A lone tryptophan sits on a strand of our target, sharing a patch of surface with several arginines and a scattering of hydrophobic side chains. The protein is an RNA 2',3'-cyclic phosphodiesterase from the Patescibacteria group, and we are asking what suits a 65-residue minibinder to that surface.

Here is the target: MRHRIFIAINLPQDIKRELSLYQGKWPELPCRWTKKDNLHITLEFLGQVSDEELLKVFQDTEEMASKREFFSITLNKICYGPPKKMPPRMIWATGEKLEELDLVPHITLARIKEWEFRKIEPEERPEVAEEINLTFEVDSIEVMESVLKRGGPVYNILKTCPLKK

And here is our starting binder: MSKLEKLILEALADGIGGEGDAEFVAEVLEELRGDPDEADHLIKLVAKRSGKSYDEVEDVFYNMR

Backbone model:
Amino acid sequence: MRHRIFIAINLPQDIKRELSLYQGKWPELPCRWTKKDNLHITLEFLGQVSDEELLKVFQDTEEMASKREFFSITLNKICYGPPKKMPPRMIWATGEKLEELDLVPHITLARIKEWEFRKIEPEERPEVAEEINLTFEVDSIEVMESVLKRGGPVYNILKTCPLKK
Amino acid sequence: MSKLEKLILEALADGIGGEGDAEFVAEVLEELRGDPDEADHLIKLVAKRSGKSYDEVEDVFYNMR
Repeated sequence: MRHRIFIAINLPQDIKRELSLYQGKWPELPCRWTKKDNLHITLEFLGQVSDEELLKVFQDTEEMASKREFFSITLNKICYGPPKKMPPRMIWATGEKLEELDLVPHITLARIKEWEFRKIEPEERPEVAEEINLTFEVDSIEVMESVLKRGGPVYNILKTCPLKK
Repeated sequence: MSKLEKLILEALADGIGGEGDAEFVAEVLEELRGDPDEADHLIKLVAKRSGKSYDEVEDVFYNMR
């Protein structure tokens, strides 16, 4: 059997709640808001992984996590994403580059319906530029499964890999 | 339908565990367009399979129906 696998940082419930409050803030935008429980930061998308390969993914992710200490993420902006793309594809919450993981975190808050967005006159397109200040500690890395279903993906946590205290 | 479009659809079908109806496949395509990490993975895979550049596959991926 094969599984669609990605490695992610799951968010604390209070952070998910804070971010979900932006749902509907730009009512003129034709978009699909990410469900609160699906909010996450993707570290790596692995794609289709067999049951045999999955055992190695668990071991490798555990090993990587065990060598890293707890660290903090600060989200400081809500903006269109990806950068410089017009029409945009998403609304993101982002932050500073994570030196620990050598990546800029992004959380997809919404997916923009590009065809409908193009119908909005350029002068009437809303600016999405909110300064935020949400900080949380990362104490684990998750091995996630994505199950594609009508109405959006369902995510399952297959393994939680603790970081080093 | 172009050769590259077919390769993209084949990669999508692999991800849903076989052939879905056209409406479900279209929904999955839109979901992947909204996920930059998943889109990047698919584009790289198709670029490797086709021998085409990342940019060429990216253009087809975001503009196909």

Every structure and every verdict on binding comes from computation, with nothing measured at the bench. We compare each variant with the parent, meaning the best design so far.

We begin with G15→A in the binder's first helix, which ranks far higher. The starting design cannot be placed reliably on the target, whereas this variant settles with A15 against the target's R4. Alanine favors a helix more than glycine does, so it may steady the backbone while adding a small contact. This becomes the parent.

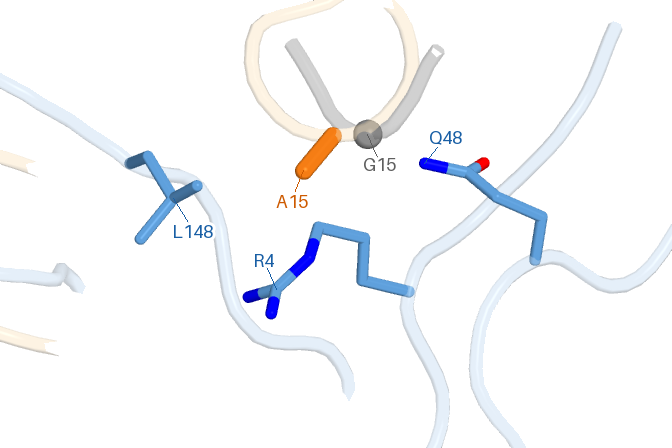
G15→A is shown with the old residue in gray, the new side chain in orange, and target residues R4, Q48 and L148 in blue. Dashes in these pictures mark polar contacts in a single prediction; only those that persist from model to model count as bonds in the text.

Next come D14→H and A15→T in the first helix, with E27→Q in the second. Together they rank far lower, and the binding mode becomes uncertain. In the parent, D14 forms a salt bridge with target R2, A15 meets R4, and E27 lies along R150. Giving up acids beside arginines is a plausible cost, though we cannot separate the edits.

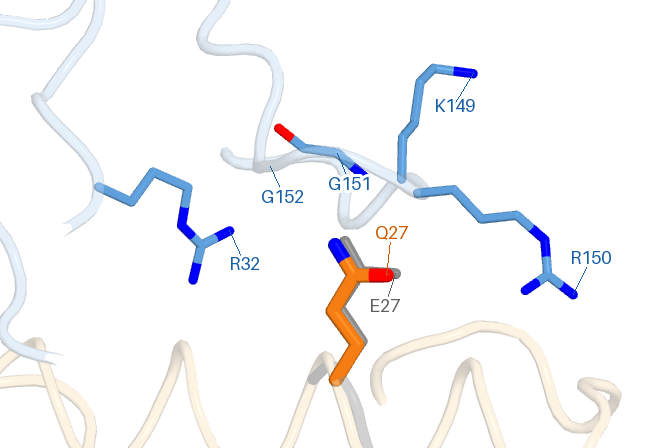
E27→Q, overlaid on the parent's pose, appears near target K149, R150 and G151.

The combination A15→E, F24→Y and V28→I is predicted to weaken binding greatly. The parent's alanine touches target R4, while its second helix sets F24 against K149 and R150, and V28 against L148. The variant has no dependable placement. Each replacement is larger, so crowding is one possibility.

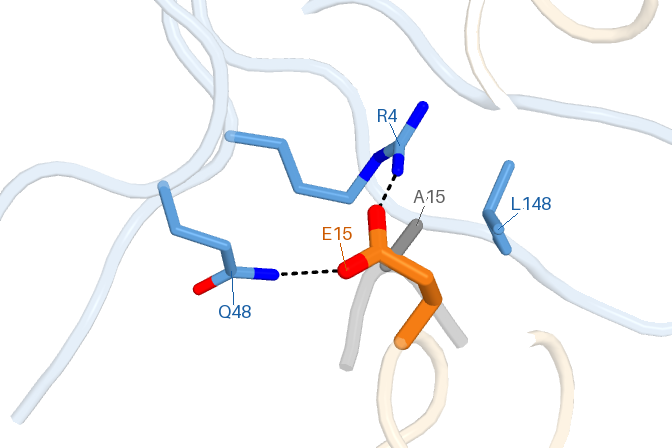
A15→E is drawn with target R4, Q48 and L148.

Now take I16→Q in the first helix, with E38→Y and H41→F in the third. This ranks far lower, with no convincing docked arrangement. The parent's E38 pairs with target R4, and its H41 hydrogen-bonds to the backbone of L46. The incoming rings lack glutamate's charge and histidine's nitrogens, which may matter, as may the loss of isoleucine beside target L148.

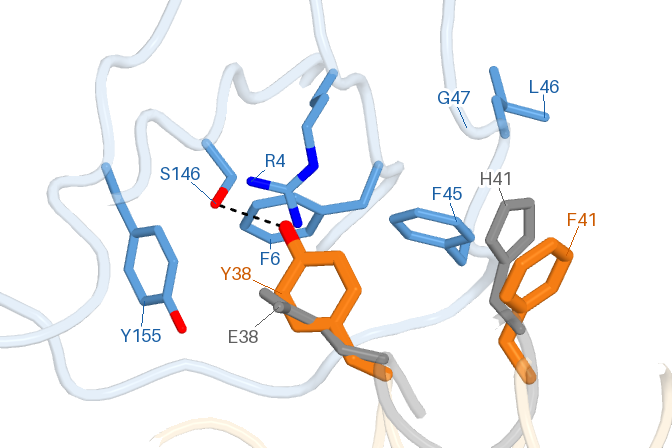
E38→Y and H41→F appear among target residues including R4, F45 and L46.

On its own, D14→E leaves the ranking about where it was. The longer acid keeps a backbone hydrogen bond with target Q48 but gives up the salt bridge to R2, suggesting that this bridge is dispensable. We keep the parent.

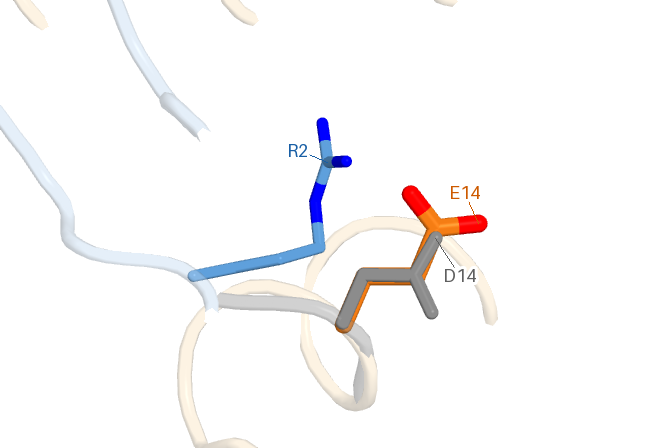
D14→E is shown beside target R2.

When D14→E comes with E31→D and L32→E in the second helix, the variant ranks higher. Binder L32 only grazed target R4 and L148, while E32 forms a salt bridge with R4. The shorter D31 keeps its bridge to target R32 and trades the one to R111 for a backbone hydrogen bond. Elsewhere, binder F24 gains contact with L148 and A15 eases away from R4. The new charge pair may help, but no variant isolates it. All three edits go forward.

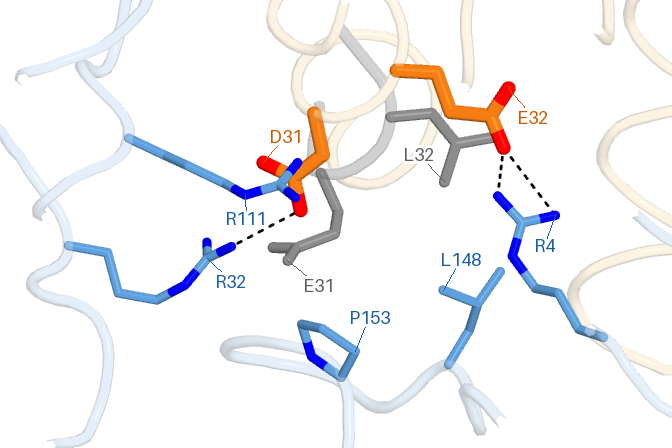
E31→D and L32→E are drawn with target R4, R32, R111, L148 and P153.

In the third helix, E38→I makes little difference to predicted binding. Isoleucine still rests on target F45 but loses the salt bridges to R4 and R111. New packing elsewhere, including binder A15 on R4 and P36 on P82, may compensate, and binder E32 is still there to pair with R4. The parent retains E38.

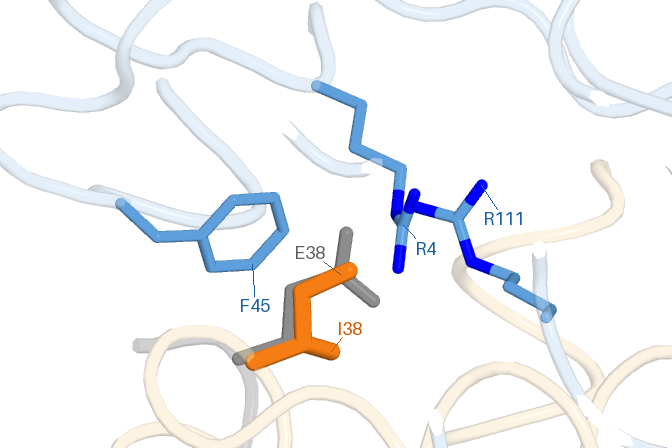
E38→I appears with target R4, F45 and R111.

Back in the second helix, E32→Y is predicted to strengthen binding. The salt bridge with target R4 gives way to a hydrogen bond and packing against that same arginine. Arginine offers a broad surface as well as a charge, and tyrosine's ring and hydroxyl seem to make good use of it. We carry Y32 forward.

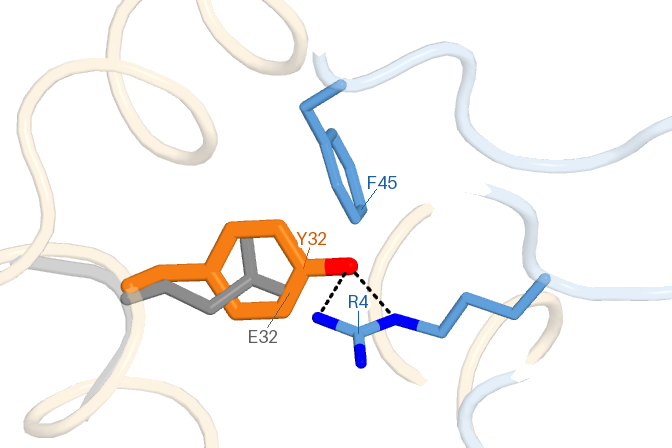
E32→Y is shown next to target R4 and F45.

With E14→H in the first helix, the design ranks lower. Glutamate only brushed target Q48, and histidine sits more fully against it, so the contacts do not explain the drop. Losing negative charge near an arginine-rich surface might contribute.

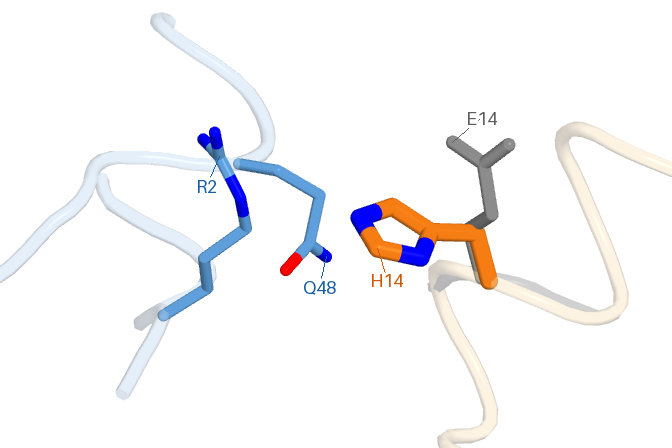
E14→H is drawn alongside target R2 and Q48.

Two positions along, I16→L is predicted to weaken binding. Leucine makes fuller contact with target L148, which isoleucine hardly reached, so added contact is no guarantee of a gain. Perhaps isoleucine's shape matters to the binder's own packing.

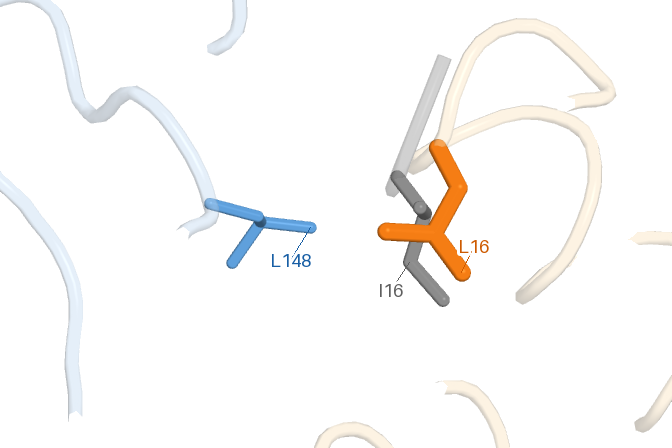
I16→L appears beside target L148.

Moving to the third helix, H41→L ranks far lower. Histidine lay against target F45 and L46 and hydrogen-bonded to the L46 backbone. Leucine keeps only the F45 contact, while binder P36 and D37 lose touch with target W92, our tryptophan, and T42. I read this as a polar ring helping to position the whole helix.

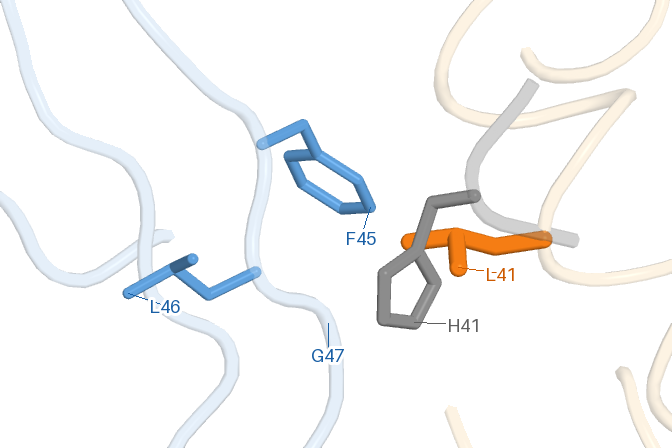
H41→L is shown with target F45, L46 and G47.

Consider E14→D, Y32→F and P36→Y, one in each of the first three helices. The set is predicted to weaken binding sharply. Proline touched target W92, and tyrosine reaches P82, M90 and H106 as well. But binder F32 lacks the hydroxyl for a hydrogen bond to R4, and H41 loses its bond to the L46 backbone. Those losses may outweigh the extra packing, though no single edit can be blamed.

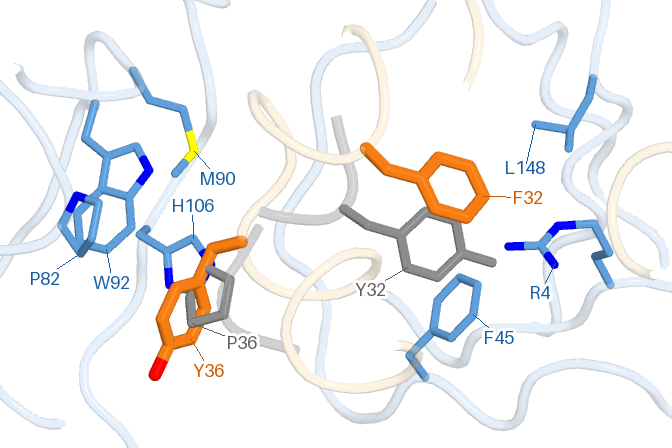
P36→Y and Y32→F are drawn amid target residues including R4, P82, M90, W92 and H106.

Another variant combines F24→D and E30→Q in the second helix with Y62→F in the fourth, and ranks far below the parent. No reliable complex emerges. Binder F24 had spread across target L148, K149 and R150, E30 had paired with R89, and Y62 had just skimmed R89. Removing both an aromatic surface and a salt bridge could account for this.

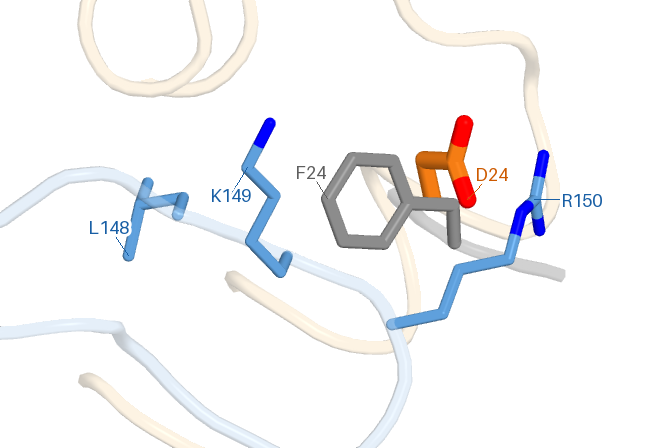
F24→D is superimposed on the parent's pose beside target L148, K149 and R150.

For A15→T, I16→K and E27→D, predicted binding is much weaker, and the placement is unresolved. The parent's A15 and I16 touch the target only lightly, while E27 lies on R150 and hydrogen-bonds to the G151 backbone. Aspartate may be too short for that bond, and threonine or lysine could disturb the first helix.

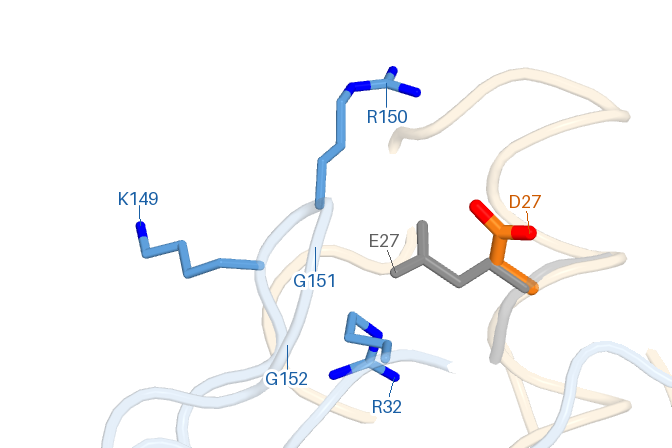
E27→D, laid onto the parent's pose, is shown near target R150, G151 and G152.

The single edit I16→N ranks far lower. Only a glancing contact with target L148 is at stake, yet the binder no longer docks with any certainty. Taken with the leucine result, this suggests that both hydrophobicity and shape matter here, possibly to support the fold.

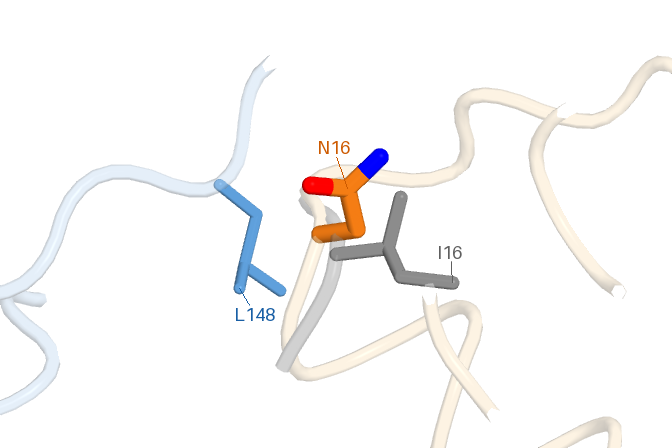
I16→N is drawn next to target L148.

Now pair D21→Y, in the loop before the second helix, with F24→D and D31→Q within it. These are predicted to weaken binding greatly, leaving no trustworthy pose. The parent's D21 and D31 form salt bridges with target R150 and R32, and neither replacement is charged. F24 also loses the ring that covered target L148 through R150, so the causes are entangled.

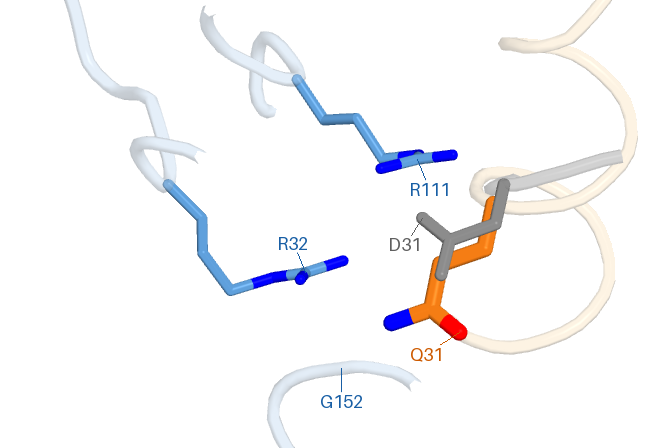
D31→Q is overlaid on the parent's pose with target R32, R111 and G152.

Returning to the third helix, E38→Q ranks lower. Glutamine stays against target F45 but turns the R4 salt bridge into a hydrogen bond. Why was uncharged isoleucine tolerated earlier? That parent also had E32 paired with R4. With tyrosine now in its place, the charge on E38 may count for more.

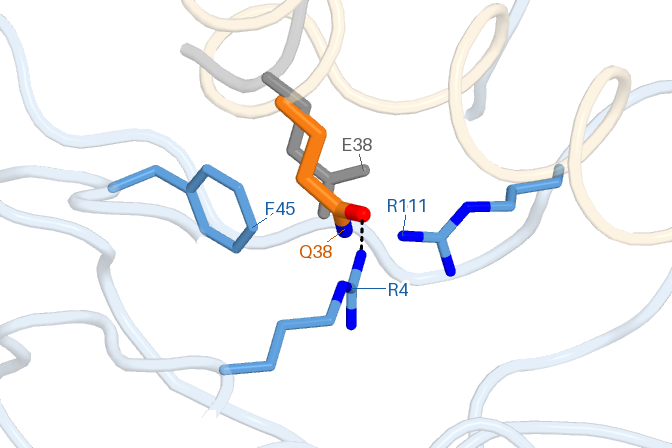
E38→Q appears among target R4, F45 and R111.

In the loop between the second and third helices, D35→I ranks far lower and cannot be placed with confidence. Aspartate rested on target M90 and formed a salt bridge with R111. Isoleucine might suit the methionine, but it offers the arginine no charge and may fit this turn poorly.

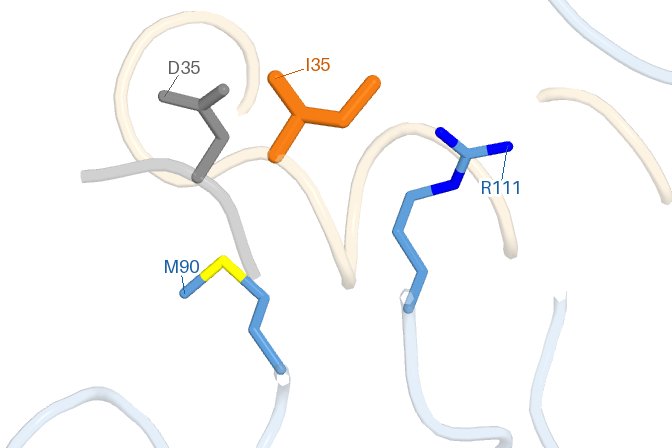
D35→I is shown with target M90 and R111.

The best design overall is therefore the parent established by E32→Y. It ranks far higher than the start, has a confidently predicted interface, and carries the net edits D14→E, G15→A, E31→D and L32→Y.

Its sequence is: MSKLEKLILEALAEAIGGEGDAEFVAEVLEDYRGDPDEADHLIKLVAKRSGKSYDEVEDVFYNMR

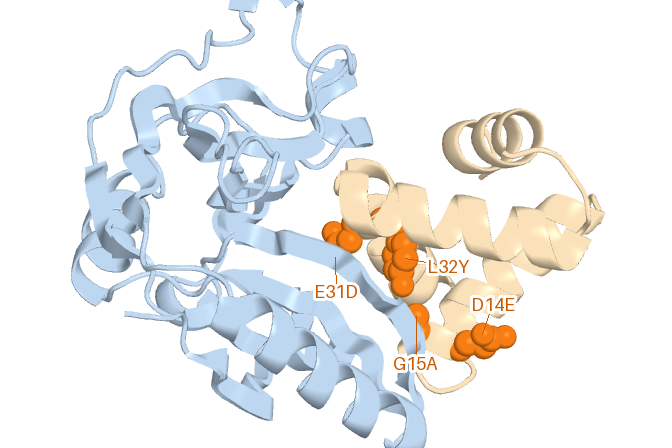
The whole final complex shows the target in pale blue and the binder in pale orange, with side chains that differ from the start as orange spheres.

So what does this target want? The predictions favor an interface carried by the binder's second and third helices and adjoining loops, with acids facing the target's arginines: D21 to R150, E30 to R89, D31 to R32, D35 to R111 and E38 to R4. Single edits support D35 and, alongside Y32, E38. The case for the others rests on contacts and combined edits, as it does for E27 reaching the target's G151 backbone, F24 and V28 covering L148, and P36 meeting W92.

They also favor polar rings that both pack and hydrogen-bond, with binder Y32 against target R4 and binder H41 against F45 and L46. In the first helix, they prefer an acid at 14, alanine at 15 and isoleucine at 16, even though these touch the target only lightly. They argue against glycine at 15, a polar residue at 16, and a purely hydrophobic replacement at 35 or 41, and against assuming that more contact alone will strengthen predicted binding.